# Side-chain replacements in a nanobody against MtrR

A glutamate on a loop of MtrR, an HTH-type transcriptional regulator from Rhodobacterales, stands out in a mostly helical site. It forms a salt bridge with the framework of the starting nanobody, while the binding loops (CDRs) lie against nearby helices and the target's N-terminal loop. All structures and binding outcomes described here are computed predictions, not measurements.

Target sequence: MSTANPDPKTQIILQAAWEGFSAYGFRKTSMDDIARGAGMSRPALYLHFKNKEAIFRALVEGYYATARAEITAALQVDGALSQKLARAFAAHGGETMEAMMTSAHGMELFEASMSVAGEAIEAGEASLRDLYTDWLADEAAQGRLRLSGEACDMARLFCACLKGVKHTSQSFETYRRGVQDYAALCAQALQL

Starting nanobody: EVQLVESGGGLVQPGRSLTLSCAASGFSLSLFQMGWYRQAPGKQRELVAAIVVFFINYADSVKGRFTISRDNAKNSIYLQMNSLRPEDTALYYCAAERGYKGKIYWGQGTQVTVSS

Predicted starting complex, target first:
């Protein structure tokens, strides 16, 4: 359960923006398109967001808030460490990864995320890194996994390698396989 | 053409768990607001849980007991219902909506009955 969901009207705006960006690309989607898709007037939309770049940053923020909640849930389920990590790492990429990697506009969305939402991405990745750090430290303290170094260094490695798998995979299937393989590798390194 | 097929309903004892499934066809789940609604006898249909973009919303009466999830590879959404109570007895519907004032697509419903 996410504790940081925006209000319902904001969620409708973000849904309309996501639909437009996914179908037509960031550049071709206008504030007018988003207002129309959200069923509101242009002035009403501007009460919530200054421009489409702000809307895109809010989408990125929402993406990371959801990823944090889903990773937390995945890491709390009892079971094999490899399955726990595989689910957590898949949640790190989130539900939009397939759409971004298979869409004709996926590359434009990646470019927009870096140029428009870089700070939101950095903050989101830091939040997930802290989540992994706390989990690793707690599990090691309870004797349920083995750390050869500091929890924060392992968490940093999780995030760096997942970013690498994302950026170097040419297809969603290669990406999904890479995430699963990395989770298995990490589980072997961390198991008692 | 959008079609939604619910499954997983049944008769269960209070305190037990049940998982509902909704298989979608004719569209990609990621482009729609997806949700579960329920209608108890003599009552109006009410939202139980919804996914809007990435955000998950729950009715207050089910928070902490129910979990909605989505599996894009199977083009399906699920409702995990834990700690079931007699007042959860209802016909449960899967729903999909795209855009404001867009057509809402409904499944036919699956019955959940919680009684001793």
């Amino acid at each position: 359960m996410s504790t940081a969901n925006p209000d319902p009207k904001t969620q409708i705006i973000l849904q309309a923006a996501w639909e437009g960006f996914s179908a037509y690309g960031f550049r071709k989607t206008s504030m007018d398109d988003i207002a129309r898709g959200a069923g509101m007037s242009r002035p009403a939309l501007y009460l919530h967001f200054k421009n489409k770049e702000a809307i895109f940053r809010a989408l990125v923020e929402g993406y990371y808030a959801t990823a944090r909640a889903e990773i937390t849930a995945a890491l709390q389920v009892d079971g094999a460490l490899s399955q726990k990590l595989a689910r957590a790492f898949a949640a790190h990429g989130g539900e939009t990864m397939e759409a971004m990697m298979t869409s004709a506009h996926g590359m434009e969305l990646f470019e927009a995320s870096m140029s428009v939402a870089g700070e939101a991405i950095e903050a989101g990745e830091a939040s997930l890194r802290d989540l992994y750090t706390d989990w690793l430290a707690d599990e090691a303290a309870q004797g349920r996994l083995r750390l050869s170094g500091e929890a924060c260094d392992m968490a940093r490695l999780f995030c760096a390698c997942l970013k690498g798998v994302k950026h170097t995979s040419q297809s969603f299937e290669t990406y999904r396989r890479g995430v699963q393989d990395y989770a298995a590798l990490c589980a072997q390194a961390l198991q008692l | 053409e959008v079609q939604l097929v619910e499954s997983g309903g049944g008769l269960v004892q209070p305190g037990r768990s049940l998982t509902l499934s909704c298989a979608a066809s004719g569209f990609s789940l990621s482009l729609f607001q997806m949700g579960w609604y329920r209608q108890a006898p003599g009552k109006q249909r009410e939202l139980v849980a919804a996914i809007v973009v990435f955000f998950i919303n729950y009715a207050d009466s089910v928070k902490g007991r129910f979990t909605i999830s989505r599996d894009n590879a199977k083009n399906s959404i699920y409702l995990q219902m834990n700690s079931l109570r007699p007042e959860d007895t209802a016909l449960y519907y899967c729903a999909a909506e795209r855009g404001y004032k867009g057509k809402i697509y409904w499944g036919q419903g699956t019955q959940v009955t919680v009684s001793s």

Numbering is sequential along each chain and follows no antibody scheme. Residues belong to the nanobody unless labelled as the target's. Each candidate is built on the current lead, initially the starting design, and compared with it.

## F54->W and Y100->L

F54 in CDR2 rests against target L59, Y63, T66 and T96. Y100 in CDR3 makes a backbone hydrogen bond with target G37 and touches target A38 and G39. Binding-wise, the variant is predicted to be impaired. It has no reliable pose, so contacts cannot show which replacement is responsible.

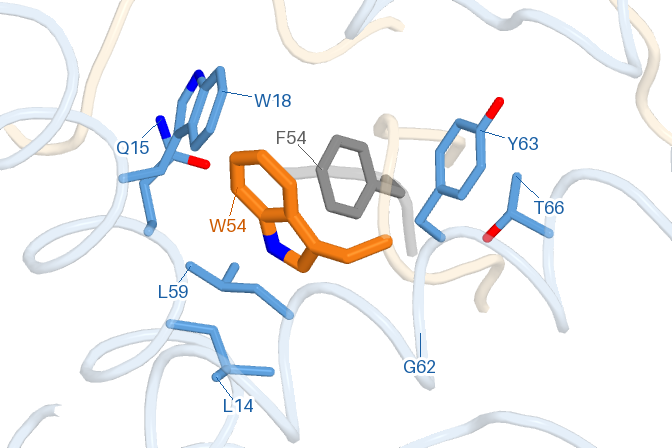
F54->W, with the old side chain in gray, the new one in orange and target residues including L59, Y63 and T66 in blue. Throughout, dashed lines are the polar contacts of just the one model drawn; only those that persist from model to model count as bonds in the text.

## F54->W and N57->S

The same replacement of F54 is paired with one at N57, a CDR2 residue that hydrogen-bonds to target N5 and Q11. In silico, the pair should lower affinity for the target. Placement is again uncertain. Tryptophan may be too bulky, and serine may be too short to reach asparagine's partners.

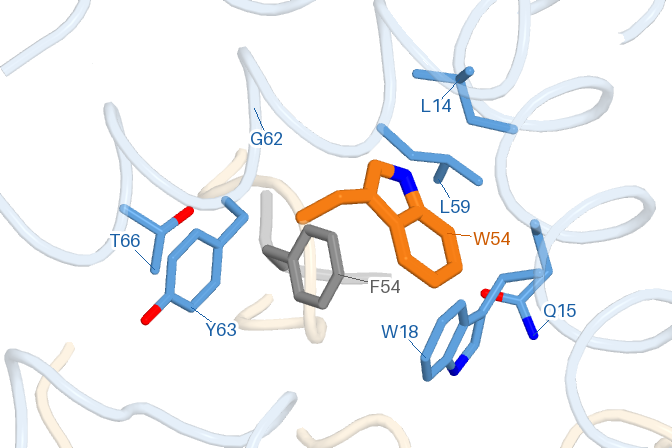
F54->W among target L14, W18, L59, Y63 and T66.

## R98->H and G102->K

In CDR3, R98 only grazes target E19, and G102 has no consistent partner. Predicted affinity following these replacements turns out higher, and the candidate becomes the current lead.

H98 lies against target E19, and K102 hydrogen-bonds to the backbone of target R36. Y100 gives up its earlier bond and its contacts with target A38 and G39, bonding instead to the backbone of target A16. The G99 backbone bonds to target E19, and V52 reaches target Q15. The gain plausibly comes from reseating CDR3, though neither replacement can be credited alone.

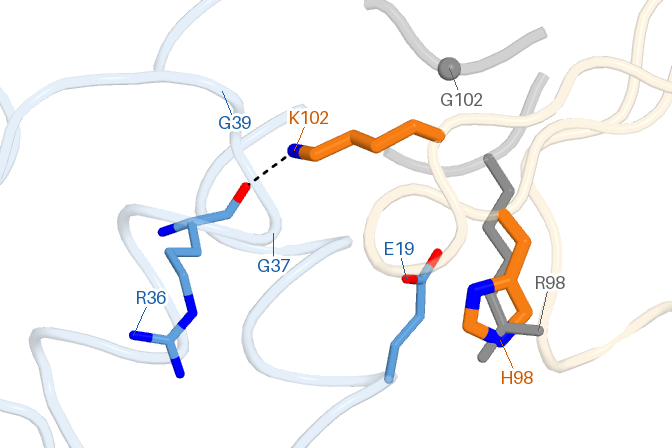
R98->H and G102->K near target E19, R36, G37 and G39.

## F54->Y and I56->Y

F54 sits among target L59, G62, Y63, T66 and T96, while the I56 backbone bonds to target N5. Binding-wise, the modelled variant is essentially unchanged, and the current lead stays.

Y54 keeps most of the packing, loses target T96 and hydrogen-bonds to the backbone of target L59 and Y63. Y56 retains the backbone bond and adds packing and a hydrogen bond with target E95. The new polar contacts may only repay the cost of removing water from the hydroxyl groups.

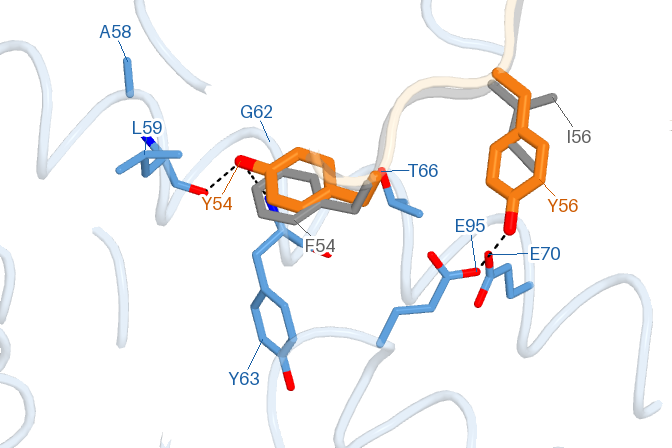
F54->Y and I56->Y with target L59, Y63, T66 and E95.

## L31->I and E97->D

L31 in CDR1 brushes target Q15, W18, E19, S22 and A99, and E97 in CDR3 brushes target E19. In silico, these replacements should sharply lower affinity. No dependable pose emerges, and such faint contacts do not explain the loss. Branching nearer the backbone at 31, or a shorter acid at 97, might disturb loop shape.

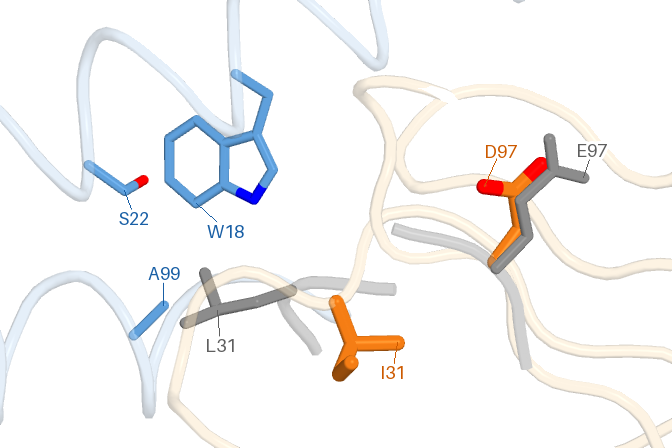
L31->I and E97->D laid onto the current lead's pose, near target W18, S22 and A99.

## E97->D and Y100->S

E97 is marginally in contact with target E19. Y100 spreads over target A16, E19, G20, D33 and G37 and bonds to the backbone of that alanine. Computed affinity following these replacements turns out much lower.

S100 hydrogen-bonds to target E19 but supplies none of the ring's packing, and D97 has no stable contact. The bonds from G99 and K102 to the target also disappear. Losing the ring probably loosens CDR3, although E97->D, shared with the previous candidate, may contribute.

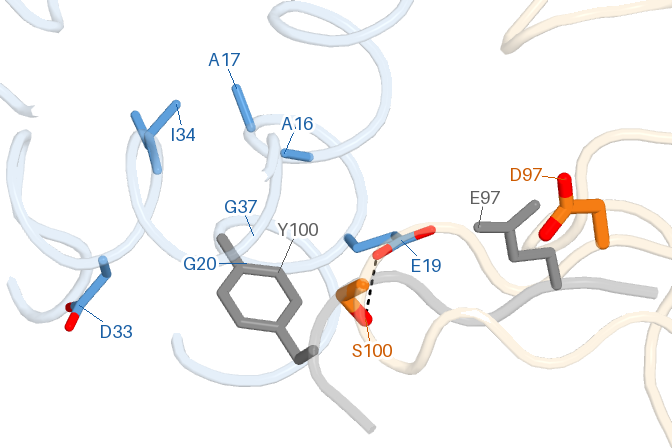
Y100->S and E97->D with target A16, E19, G20, D33 and G37.

## F55->Y and I56->N

F55 in CDR2 contacts target N5, P6, Q11, L14 and G62, and I56 holds target N5 through its backbone. Binding-wise, the variant is predicted to be improved. It becomes the current lead, carrying H98 and K102 forward.

Y55 touches only target N5, P6 and Q11, and N56 preserves the backbone bond. Framework N72 gains packing against target E95, while V52 leaves target Q15. These contacts do not readily explain the gain; more polar side chains may suit a partly exposed edge.

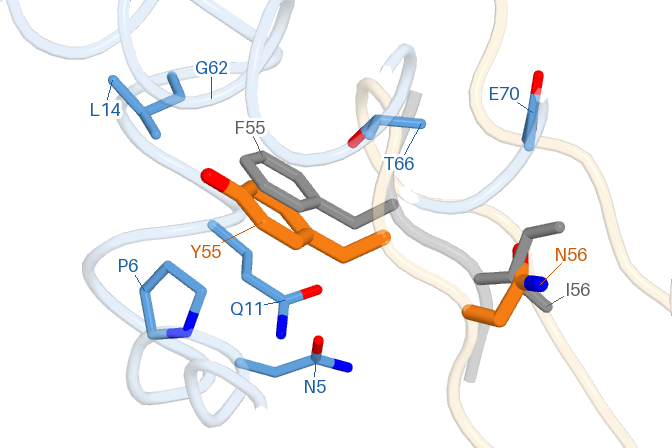
F55->Y and I56->N beside target N5, P6, Q11 and L14.

## V53->L and G99->L

V53 in CDR2 rests on target L14 and Q15, with a backbone bond to the latter. The G99 backbone bonds to target E19. In silico, the pair should lower affinity for the target.

Both backbone bonds survive. L53 additionally reaches target W18 and L59, and L99 touches target Q15, A16 and E19. However, Q33, N72 and H98 lose their packing against target Q15, E95 and E19, respectively. The larger side chains seem to gain contact by displacing others.

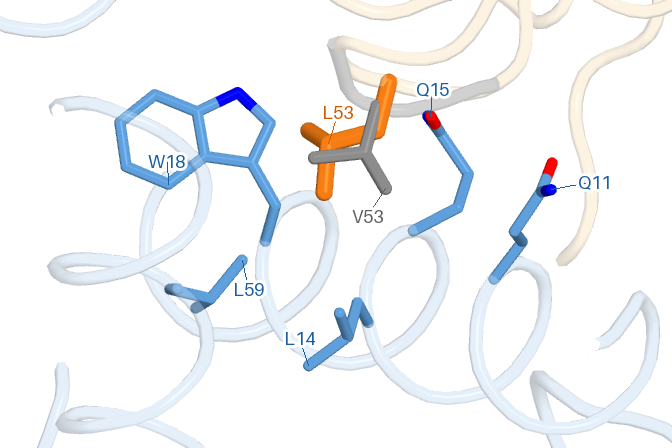
V53->L among target Q11, L14, Q15, W18 and L59.

## F32->R and Y55->H

F32 in CDR1 skims target Q15, and Y55 covers target N5, P6 and Q11. Expected affinity following these replacements turns out far lower. The nanobody cannot be placed with confidence. Arginine may remove aromatic support within CDR1, and the smaller histidine ring may cover the target's loop less well.

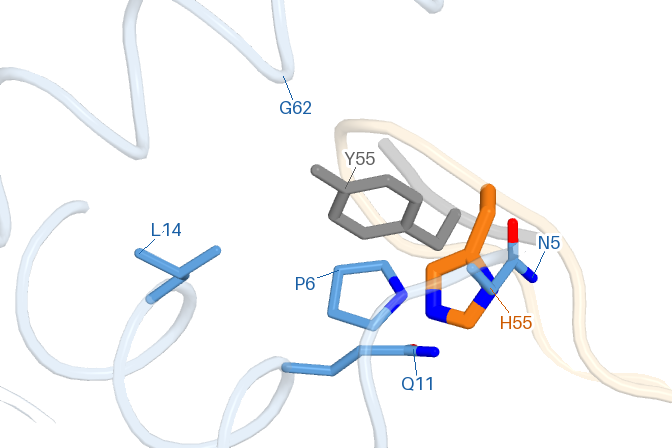
Y55->H laid onto the current lead's pose, beside target N5, P6 and Q11.

## F32->Y and N57->T

F32 has only light contact with target Q15, whereas N57 hydrogen-bonds to target Q11. Binding-wise, the modelled variant is severely impaired.

Y32 remains peripheral, and T57 scarcely reaches target Q11. Backbone bonds from S30 to target W18 and from N56 to target N5 are also lost. Threonine's short, branched side chain is a likely cause, but the added hydroxyl at 32 may matter too.

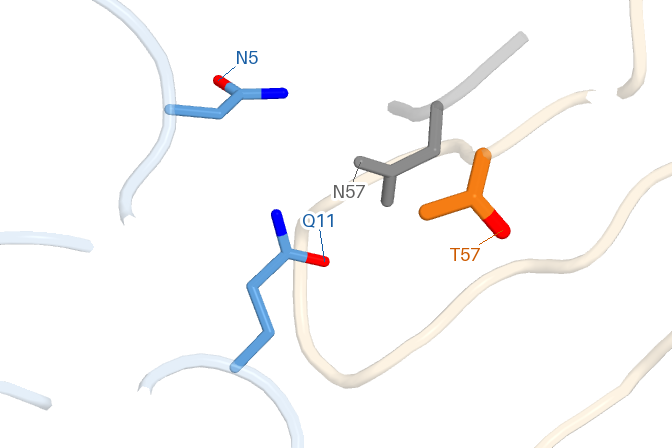
N57->T with target N5 and Q11.

## F54->W and G99->L

F54 occupies the patch around target L59, G62 and Y63, and G99 bonds through its backbone to target E19. In silico, this combination should greatly lower affinity. No trustworthy pose results. Every candidate containing W54 has fared worse, which suggests limited room for a fused ring, although that replacement never appears alone.

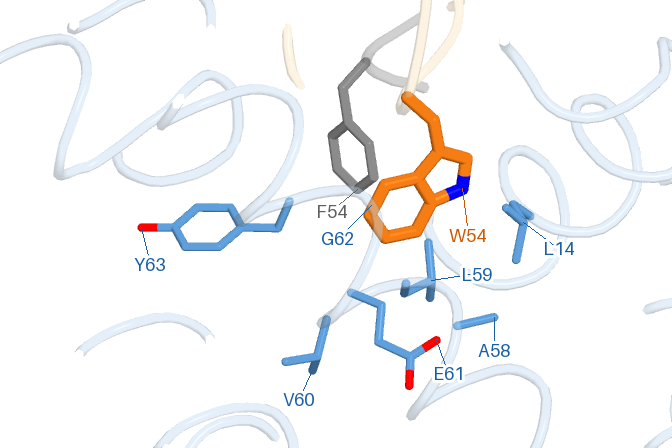
F54->W laid onto the current lead's pose, among target L14, L59, G62 and Y63.

## N57->L and G99->A

N57 hydrogen-bonds to target Q11, as the G99 backbone does to target E19. Predicted affinity following these replacements turns out much lower. The pose is unresolved. Leucine is close to asparagine in size but cannot form a side-chain hydrogen bond, and even a methyl group at 99 might restrict CDR3.

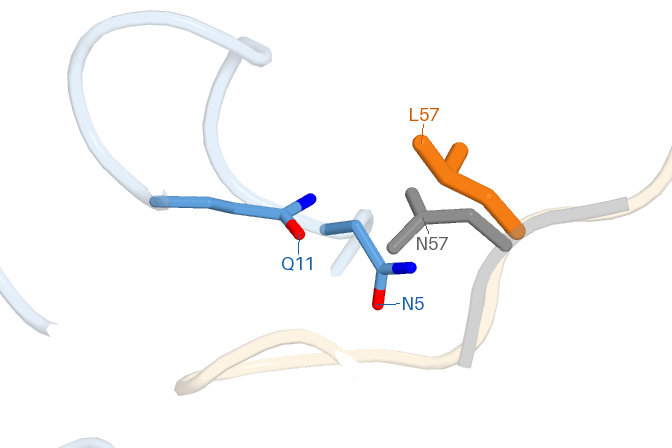
N57->L laid onto the current lead's pose, near target N5 and Q11.

## V53->N and G99->L

V53 lies against target L14 and Q15, while G99 supplies its backbone bond to target E19. Binding-wise, the variant is expected to be strongly impaired. It yields no reliable contacts. The earlier V53->L candidate differs only at 53 and loses less, suggesting that a polar amide is poorly suited to the nonpolar surface around target L14.

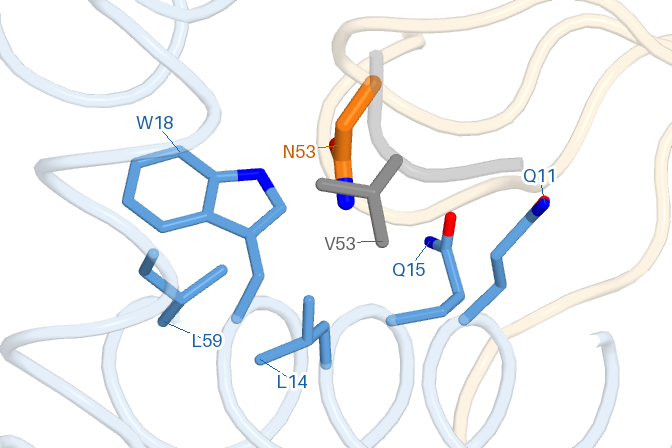
V53->N laid onto the current lead's pose, among target L14, Q15, W18 and L59.

## N57->T and Y100->M

N57 bonds to target Q11. Y100 covers the surface around target G20 and G37 and hydrogen-bonds to the backbone of target A16 and D33. In silico, these replacements should lower affinity for the target.

M100 preserves the packing, reaches target Y24 and adds a backbone bond to target E19, but lacks tyrosine's hydrogen bonds. As before, T57 hardly meets target Q11, and N56 loses its bond to target N5. That repetition suggests N57 helps hold CDR2 against the target's N-terminal segment.

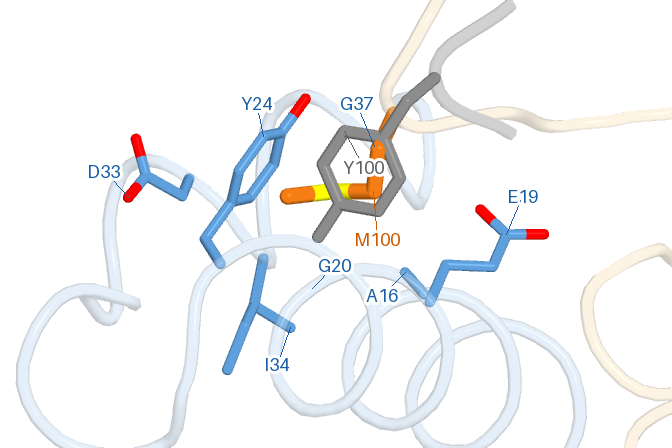
Y100->M with target A16, E19, G20, Y24, D33 and G37.

## Q33->L and Y55->L

Q33 in CDR1 leans on target Q15, and Y55 on target N5, P6 and Q11. Computed affinity following these replacements turns out far lower. Without a dependable pose, the cause is uncertain. Leucine may match the target's glutamine poorly at 33, or fail to substitute for a flat ring against its proline at 55.

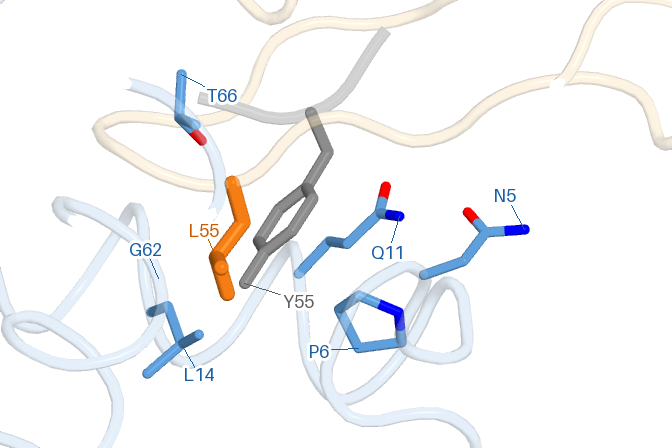
Y55->L beside target N5, P6, Q11 and L14.

## V52->L and N56->Q

V52 in CDR2 touches target Q11, and the N56 backbone bonds to target N5. Binding-wise, the variant is predicted to be greatly impaired. No settled pose is found. Each side chain grows by only one carbon. Because position 56 accepts isoleucine, tyrosine and asparagine in other designs, crowding at 52 is the likelier explanation.

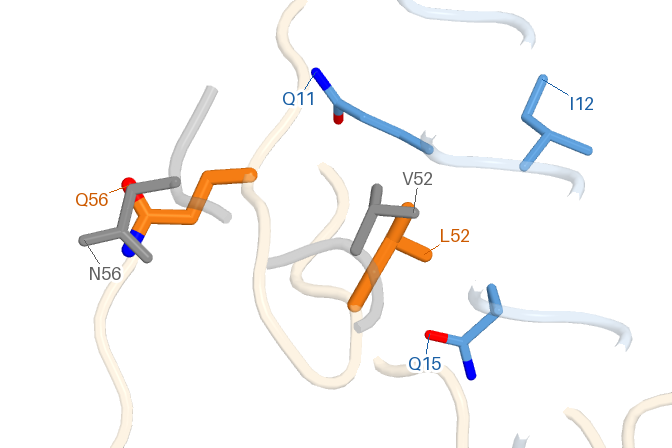
V52->L and N56->Q near target Q11, I12 and Q15.

## The design with F55->Y, I56->N, R98->H and G102->K

The best design of the series carries these four replacements. Its predicted binding is far better than that of the starting nanobody, and its interface is modelled with moderate confidence.

Final sequence: EVQLVESGGGLVQPGRSLTLSCAASGFSLSLFQMGWYRQAPGKQRELVAAIVVFYNNYADSVKGRFTISRDNAKNSIYLQMNSLRPEDTALYYCAAEHGYKKKIYWGQGTQVTVSS

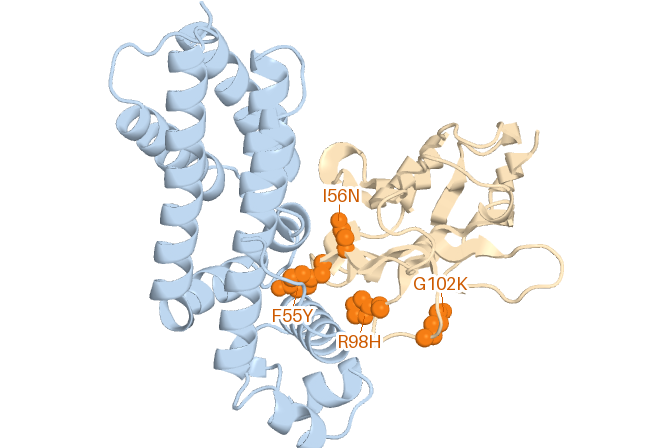
The whole final complex, with the target in pale blue, the nanobody in pale orange and side chains that differ from the start as orange spheres.

In CDR2, the predictions favor compact valines at 52 and 53 against target Q11, L14 and Q15, and a single aromatic ring at 54 against target L59, G62, Y63 and T66. Beside the target's N-terminal segment, they favor Y55 paired with N56, followed by an asparagine at 57 that bonds to target Q11.

In CDR3, they favor H98 and G99 against target E19, and a tyrosine at 100 that both packs and bonds to the target backbone. K102 accompanies H98, although its own contact is not evident in the final model. Framework R70 and N72 hold target E95 and are not varied.

The predictions argue against extra bulk at 52, 53 and 99, a polar residue at 53, tryptophan at 54, and giving up Y55, N57 or Y100. Candidates that alter L31, F32, Q33 or E97 also fare poorly despite the modest contacts there. Because replacements come in pairs, most of these preferences are inferences. Overall, the modelled site favors side chains that fit closely and preserve their neighbours' interactions over those that simply add contact.